Designing a minibinder for a Weissella metallo-endopeptidase

The target is an ImmA/IrrE family metallo-endopeptidase from Weissella.

Target sequence: MINDLLREINALDFDHEAVPIDIPAALIPEHKVVVYNPTLVTPYYLTHEIIHIEEQHNRRLFSFNGNDERNPNERIAEDEAIHRLVKHHLSLNGRYNYLDIMMIYGIPAHLEQSVIREMSDITLYAN

Starting minibinder: SALEAFVRLAVDSYARHIGLNAEEKRKLWEKAYSLFIEPEGMSFRESLREFQQAVREAREKKEREQ

Computed backbone of the complex, before any changes:
């Protein structure tokens, strides 16, 4: 799955570079590149950066300089990343508990309730 | 900026991994700054390649001093 996500980054006209930094991934919009640590990175972290790339493409960057950034709330990007991963997982396997999804896709523990919520929404209703 | 944050993170990560002292880390930071913030026509990939070379040289020098 990591390779598929790296190809998706390229399809969005961004490059990717493996760098042994102390975090799993980061976006550098100025150079249209995602940097990632190959030993720390998970599908969650790459999906998160892909969403920021898509938000940049779909929303014009404003010239505002603010303390809060011009980008959407990180919470919105976290929820969307989880939504995509849960949807992807269920399309492949059909029925897994939320802990398996968190382990397989490397979703950080503090997002546990977001995963539970997405699982409940998708598994209970077809839409 | 996201670029400056990356440069700080990369220098901190490599300095910790190699065991650079404060002066060695400062020199690495100055090199990284010139490569990424003031690249003088270099692409990001070219700057990264040069930075990684500077890291290798710092590691080798550190090893010779021990």

All structures and binding effects described here come from computation, not from experiment.

What does F6→L do to the starting binder, our current lead? Predicted affinity falls sharply. F6, in the binder's first helix, rests against the target's I28 and V35, and with leucine the model cannot place the binder reliably. This greasy strand surface probably needs the broader aromatic ring.

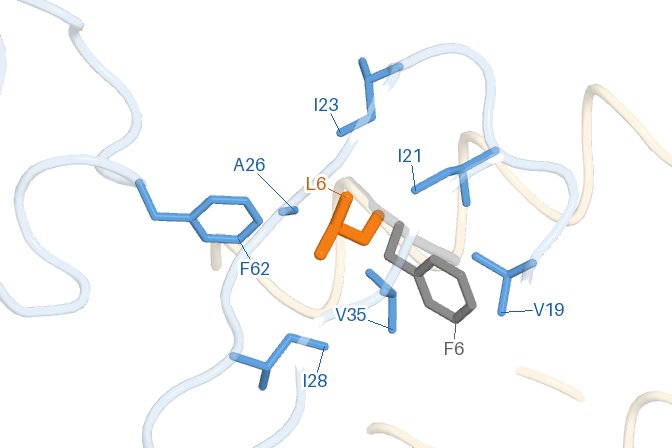
F6→L near target V19, I21, I28 and V35, with the old side chain gray, the new one orange and target residues blue. In every panel, a dashed line is a polar contact in that particular model; the description keeps to bonds found in a majority of the models.

How does L9→F + R16→K fare? The pair is expected to hurt. In the first helix, F9 keeps leucine's contacts with target I21 and I23 and adds D22, but K16 drops arginine's salt bridge to D22. Binder S13 also loses its hydrogen bonds there. Either edit could be responsible.

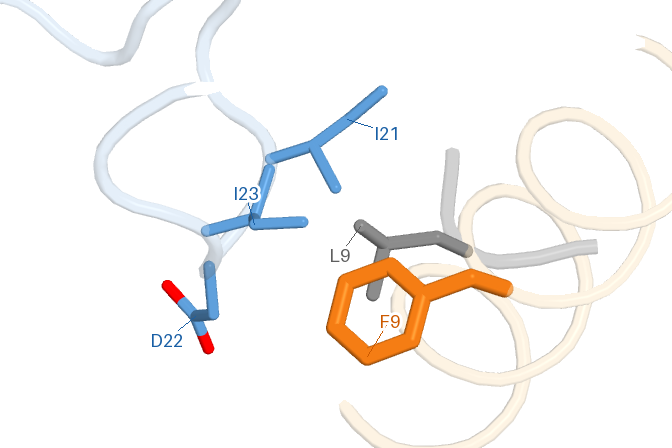
L9→F beside target I21, D22 and I23.

What about F44→Q, in the binder's third helix? Predicted affinity falls steeply. F44 lies against target I28, H31, V33 and V35, and no dependable binding arrangement emerges without it. A polar amide is probably poor cover for this largely nonpolar patch.

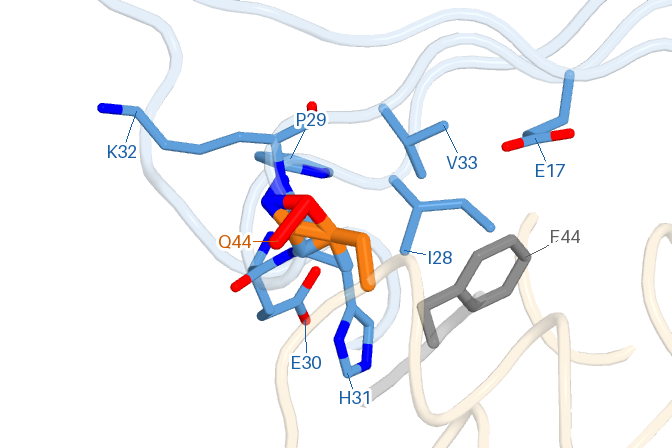
F44→Q near target E17, I28, H31 and V33.

And F6→I + F44→Q? This design is expected to hurt badly. Both rings that meet target I28 and V35 are gone, and the binder's placement is again uncertain. Since F44→Q does that alone, we learn little about isoleucine at position 6.

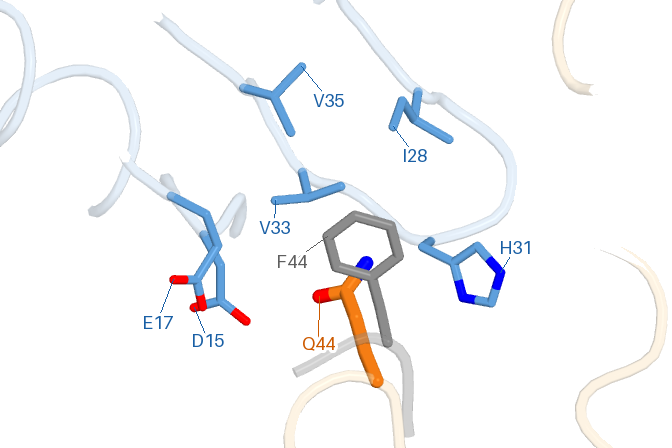
F44→Q overlaid on the earlier pose, near target I28, H31, V33 and V35.

What follows from L3→W? A large fall in predicted affinity. Near the start of the first helix, L3 touches target I28 and H31 while its backbone hydrogen-bonds to E30. Tryptophan leaves the complex poorly defined, perhaps because it is too bulky here.

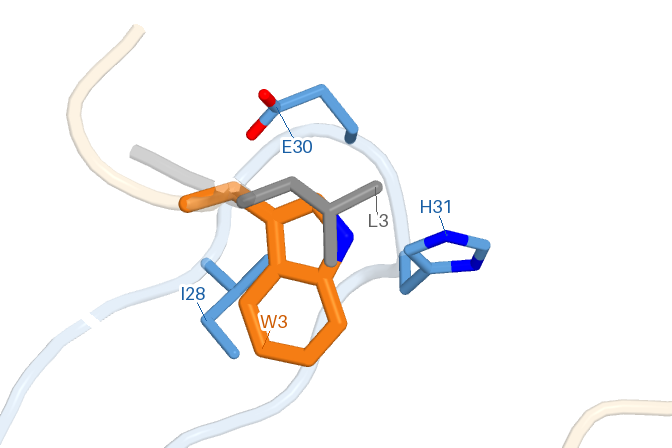
L3→W overlaid on the earlier pose, beside target I28, E30 and H31.

Does L3→F + L48→E change the picture? Predicted affinity falls a long way, and the binder finds no settled position. L48, in the third helix, leans on target E17 and V19, so glutamate could bring like charges together. The ring at position 3 may also contribute.

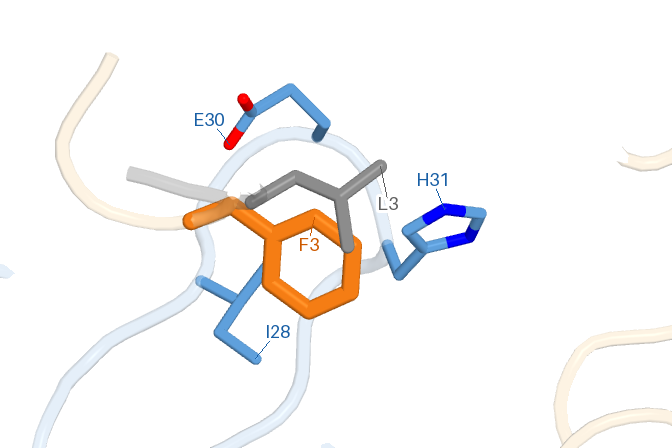
L3→F overlaid on the earlier pose, beside target I28, E30 and H31.

Where does L9→Q + F44→M lead? To much lower predicted affinity, with no trustworthy model of the complex. Glutamine puts a polar group where leucine met target I21 and I23, and methionine replaces the ring by I28 and V33 with a flexible chain. Their effects cannot be separated.

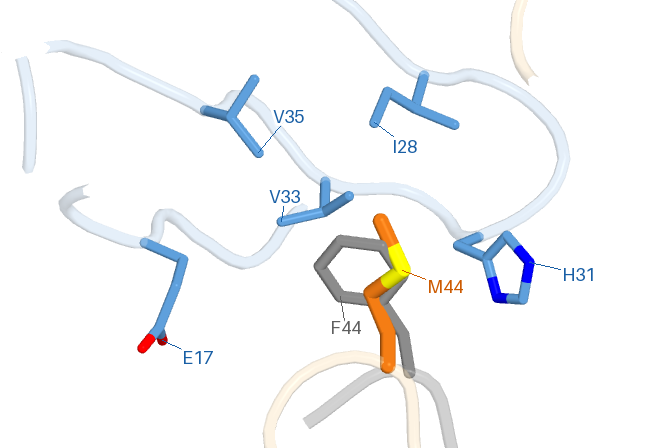
F44→M near target I28, H31, V33 and V35.

What happens with A10→V + H17→M, both in the first helix? Predicted affinity rises, and this design becomes the current lead. Alanine only grazed target I21, whereas valine sits against it. Methionine reaches target P20, which histidine did not consistently do. Binder S13 trades a hydrogen bond to D22's backbone for one to P20's. Extra nonpolar contact with this loop plausibly explains the gain, though neither edit can claim it alone.

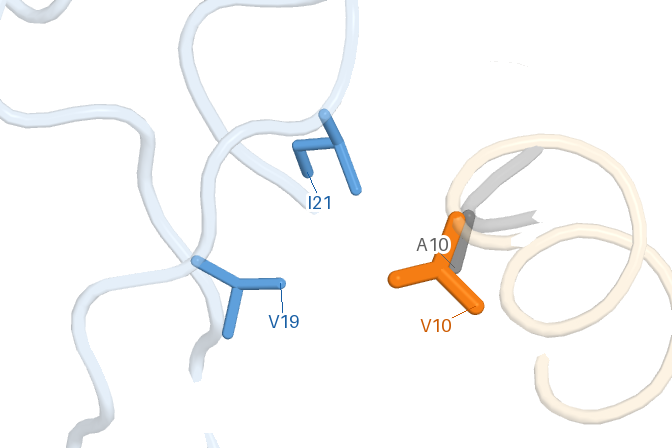
A10→V beside target V19 and I21.

Building on that, how does L9→W + Y14→F do? It is expected to hurt considerably. F14 still meets target P20, as tyrosine did, but W9 keeps only I23 and lets go of I21. The binder shifts, pulling its L3 off target I28, which suggests that tryptophan may be too large.

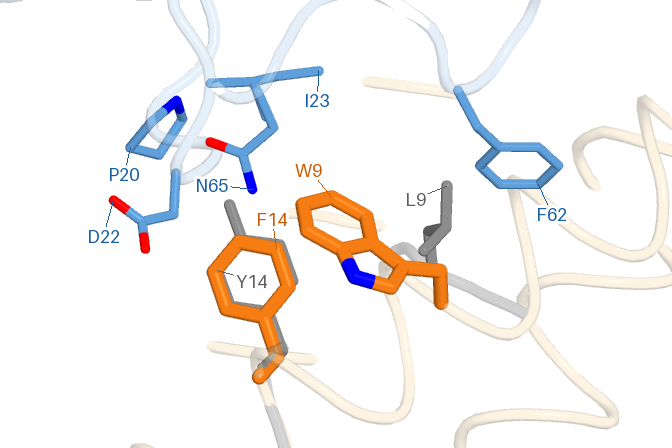
L9→W + Y14→F near target P20, D22 and I23, with the old binder overlaid on the new pose.

What is the effect of S13→N, in the first helix? Predicted affinity falls markedly. Asparagine preserves serine's hydrogen bond to the backbone of target P20, but binder M17 loses touch with that proline. The longer side chain may crowd the loop, though the contacts only partly explain so large a change.

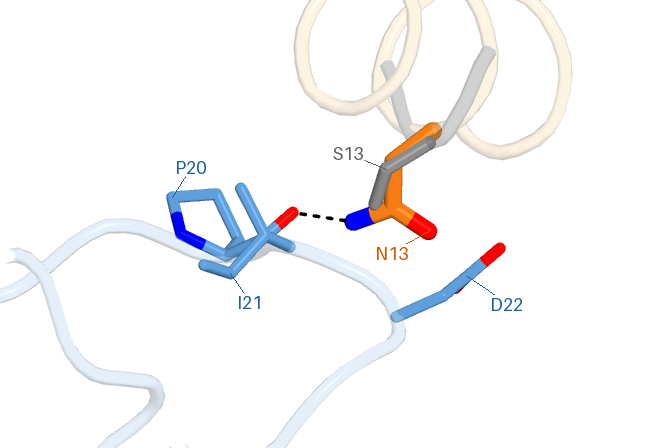
S13→N beside target P20, I21 and D22.

How about R16→M? This edit is expected to hurt a great deal. Uncharged methionine cannot reproduce the salt bridge to target D22 and finds no lasting partner. Binder S13 regains a hydrogen bond to D22's backbone, apparently too little to replace the positive charge.

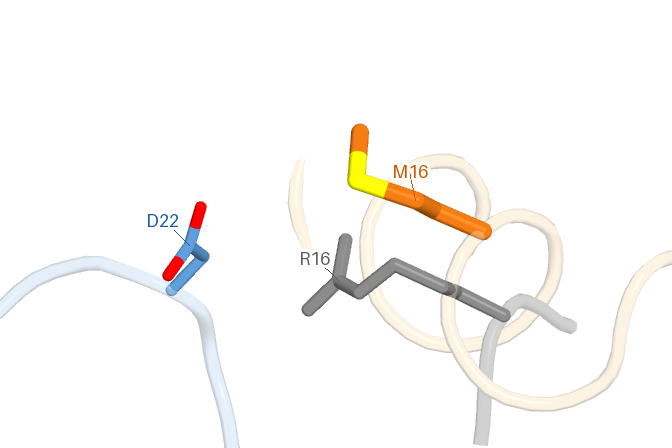
R16→M beside target D22.

And R16→K + L48→Y? Predicted affinity is about unchanged, so the current lead stays. K16 again fails to hold target D22, while Y48 covers E17 and V19 as leucine did. Lysine's charge may still help at a distance, or tyrosine may offset a loss.

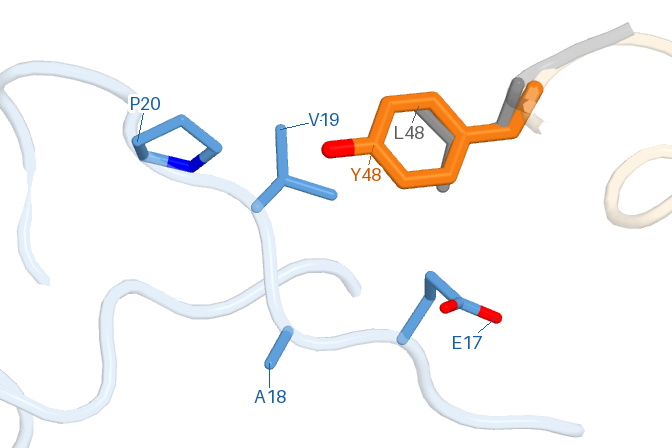
L48→Y beside target E17, A18, V19 and P20.

What comes of V10→T + L48→R? Predicted affinity falls heavily, and the model is unsure where the binder sits. Threonine brings a hydroxyl to the spot facing target I21, and arginine brings a charge beside V19. Either could spoil a nonpolar contact, even with acidic E17 nearby.

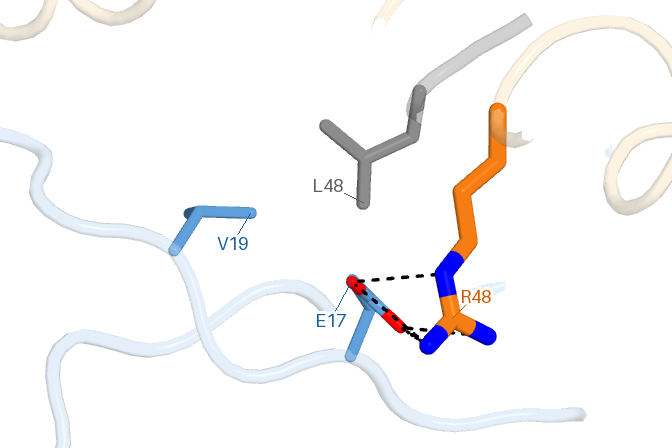
L48→R beside target E17 and V19.

What does L9→I do? It is expected to help, and joins the current lead. Isoleucine touches the same target residues, I21 and I23, but binder S13 now meets I21 and hydrogen-bonds to both the side chain and backbone of D22, giving up its bond to P20. Branching closer to the backbone may seat the helix better against this loop.

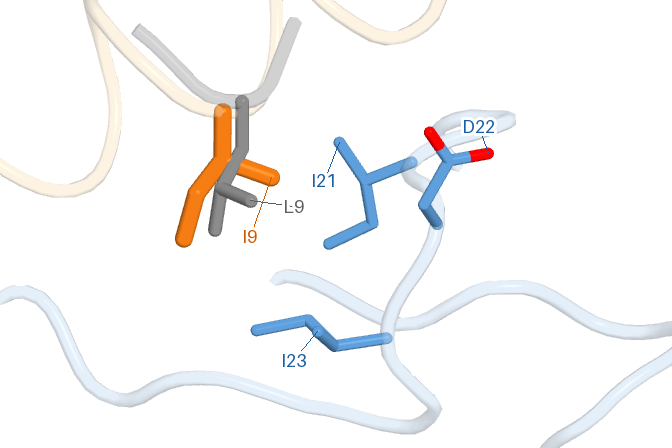
L9→I beside target I21, D22 and I23.

How does V10→A + E23→A compare? Predicted affinity falls. Alanine at position 10 only brushes target I21, and a salt bridge from binder R49 to target E17 disappears. Binder position 23, in the second helix, stays clear of the target either way, so losing valine is the likelier cause.

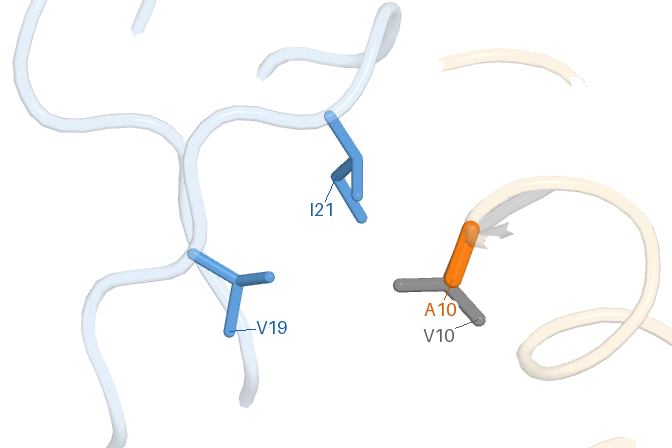
V10→A beside target V19 and I21.

What about A2→G + L3→F? The combination is expected to hurt severely. Glycine loses alanine's faint contact with target L27 through E30. F3 still meets I28 and H31, but its backbone bond to E30 goes, and binder I9 comes away from I21 and I23. The ring may displace the helix, or glycine may loosen it.

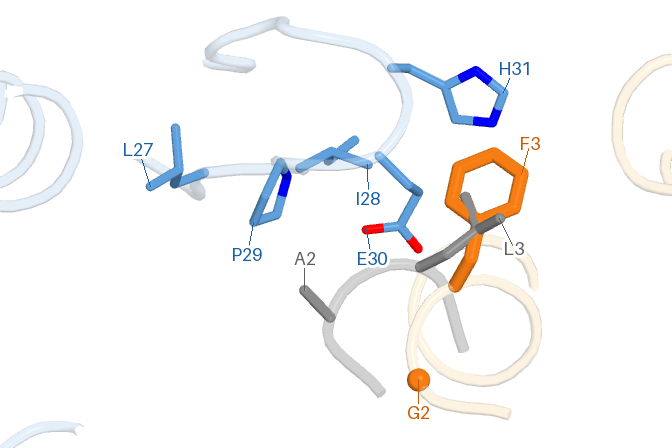
A2→G + L3→F beside target L27 through H31.

Does W29→Y + P39→A make a difference? Predicted affinity rises, and both edits enter the current lead. Binder position 29 is in the second helix and 39 in a loop, and neither engages the target before or after. The salt bridge from binder R49 to target E17 is even lost, so the contacts do not explain the gain.

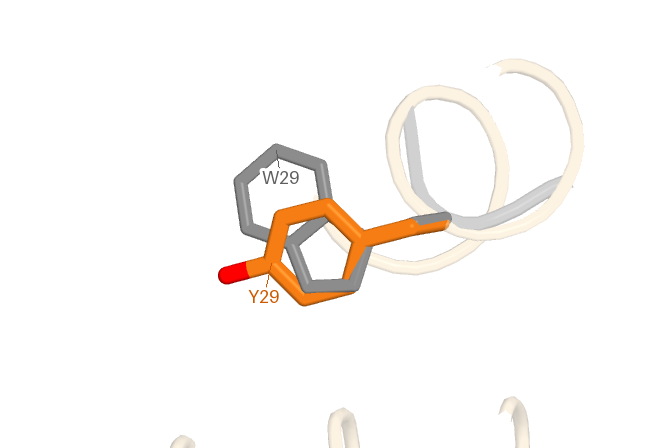
W29→Y, with no target residue close enough to be drawn.

What happens with R16→K + L48→G? Predicted affinity falls drastically, and the binder has no convincing placement. Glycine removes the side chain that covered target E17 and V19 and may weaken the third helix. Since K16 was tolerated alongside Y48, glycine is the stronger suspect.

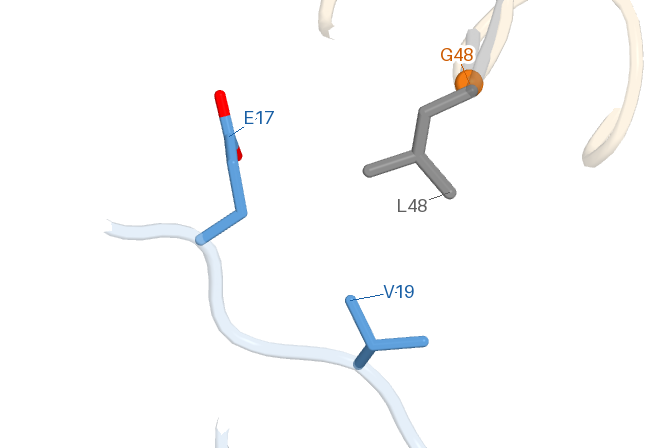
L48→G beside target E17 and V19.

The best design overall carries L9→I + A10→V + H17→M + W29→Y + P39→A. Its predicted affinity is far above that of the start, and its interface is modelled with confidence.

Final sequence: SALEAFVRIVVDSYARMIGLNAEEKRKLYEKAYSLFIEAEGMSFRESLREFQQAVREAREKKEREQ

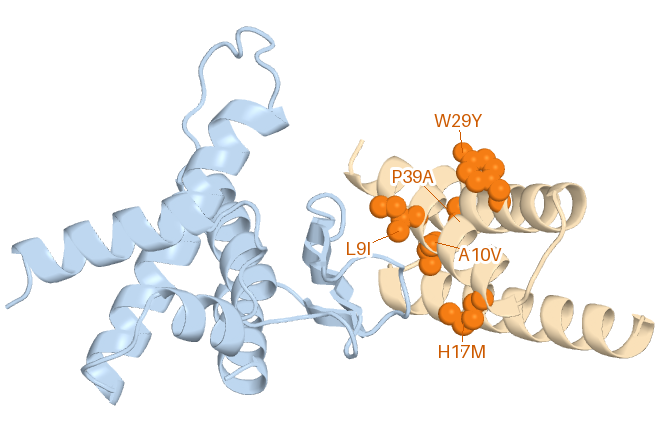
The final complex, with the target pale blue, the binder pale orange and side chains that differ from the start as orange spheres.

So what does this target want? On its strand surface around I28, H31, V33 and V35, the predictions favor phenylalanine at binder positions 6 and 44, with leucine at 3. Along its loop from P20 to I23, they favor moderately sized nonpolar side chains, I9, V10 and M17, with Y14 also against the proline. Target D22 is best met by a small hydrogen-bonding serine at 13 and arginine at 16. Binder R45 pairs with target E17, and position 48 suits leucine, or possibly tyrosine, over E17 and V19.

The predictions argue against shrinking F6, making position 44 polar, enlarging S13 to asparagine or removing the charge at 16. Aromatic rings at 3 or 9, polar side chains at 9 or 10, and a charge or glycine at 48 also look unfavorable, though apart from L3→W these appear only alongside other edits.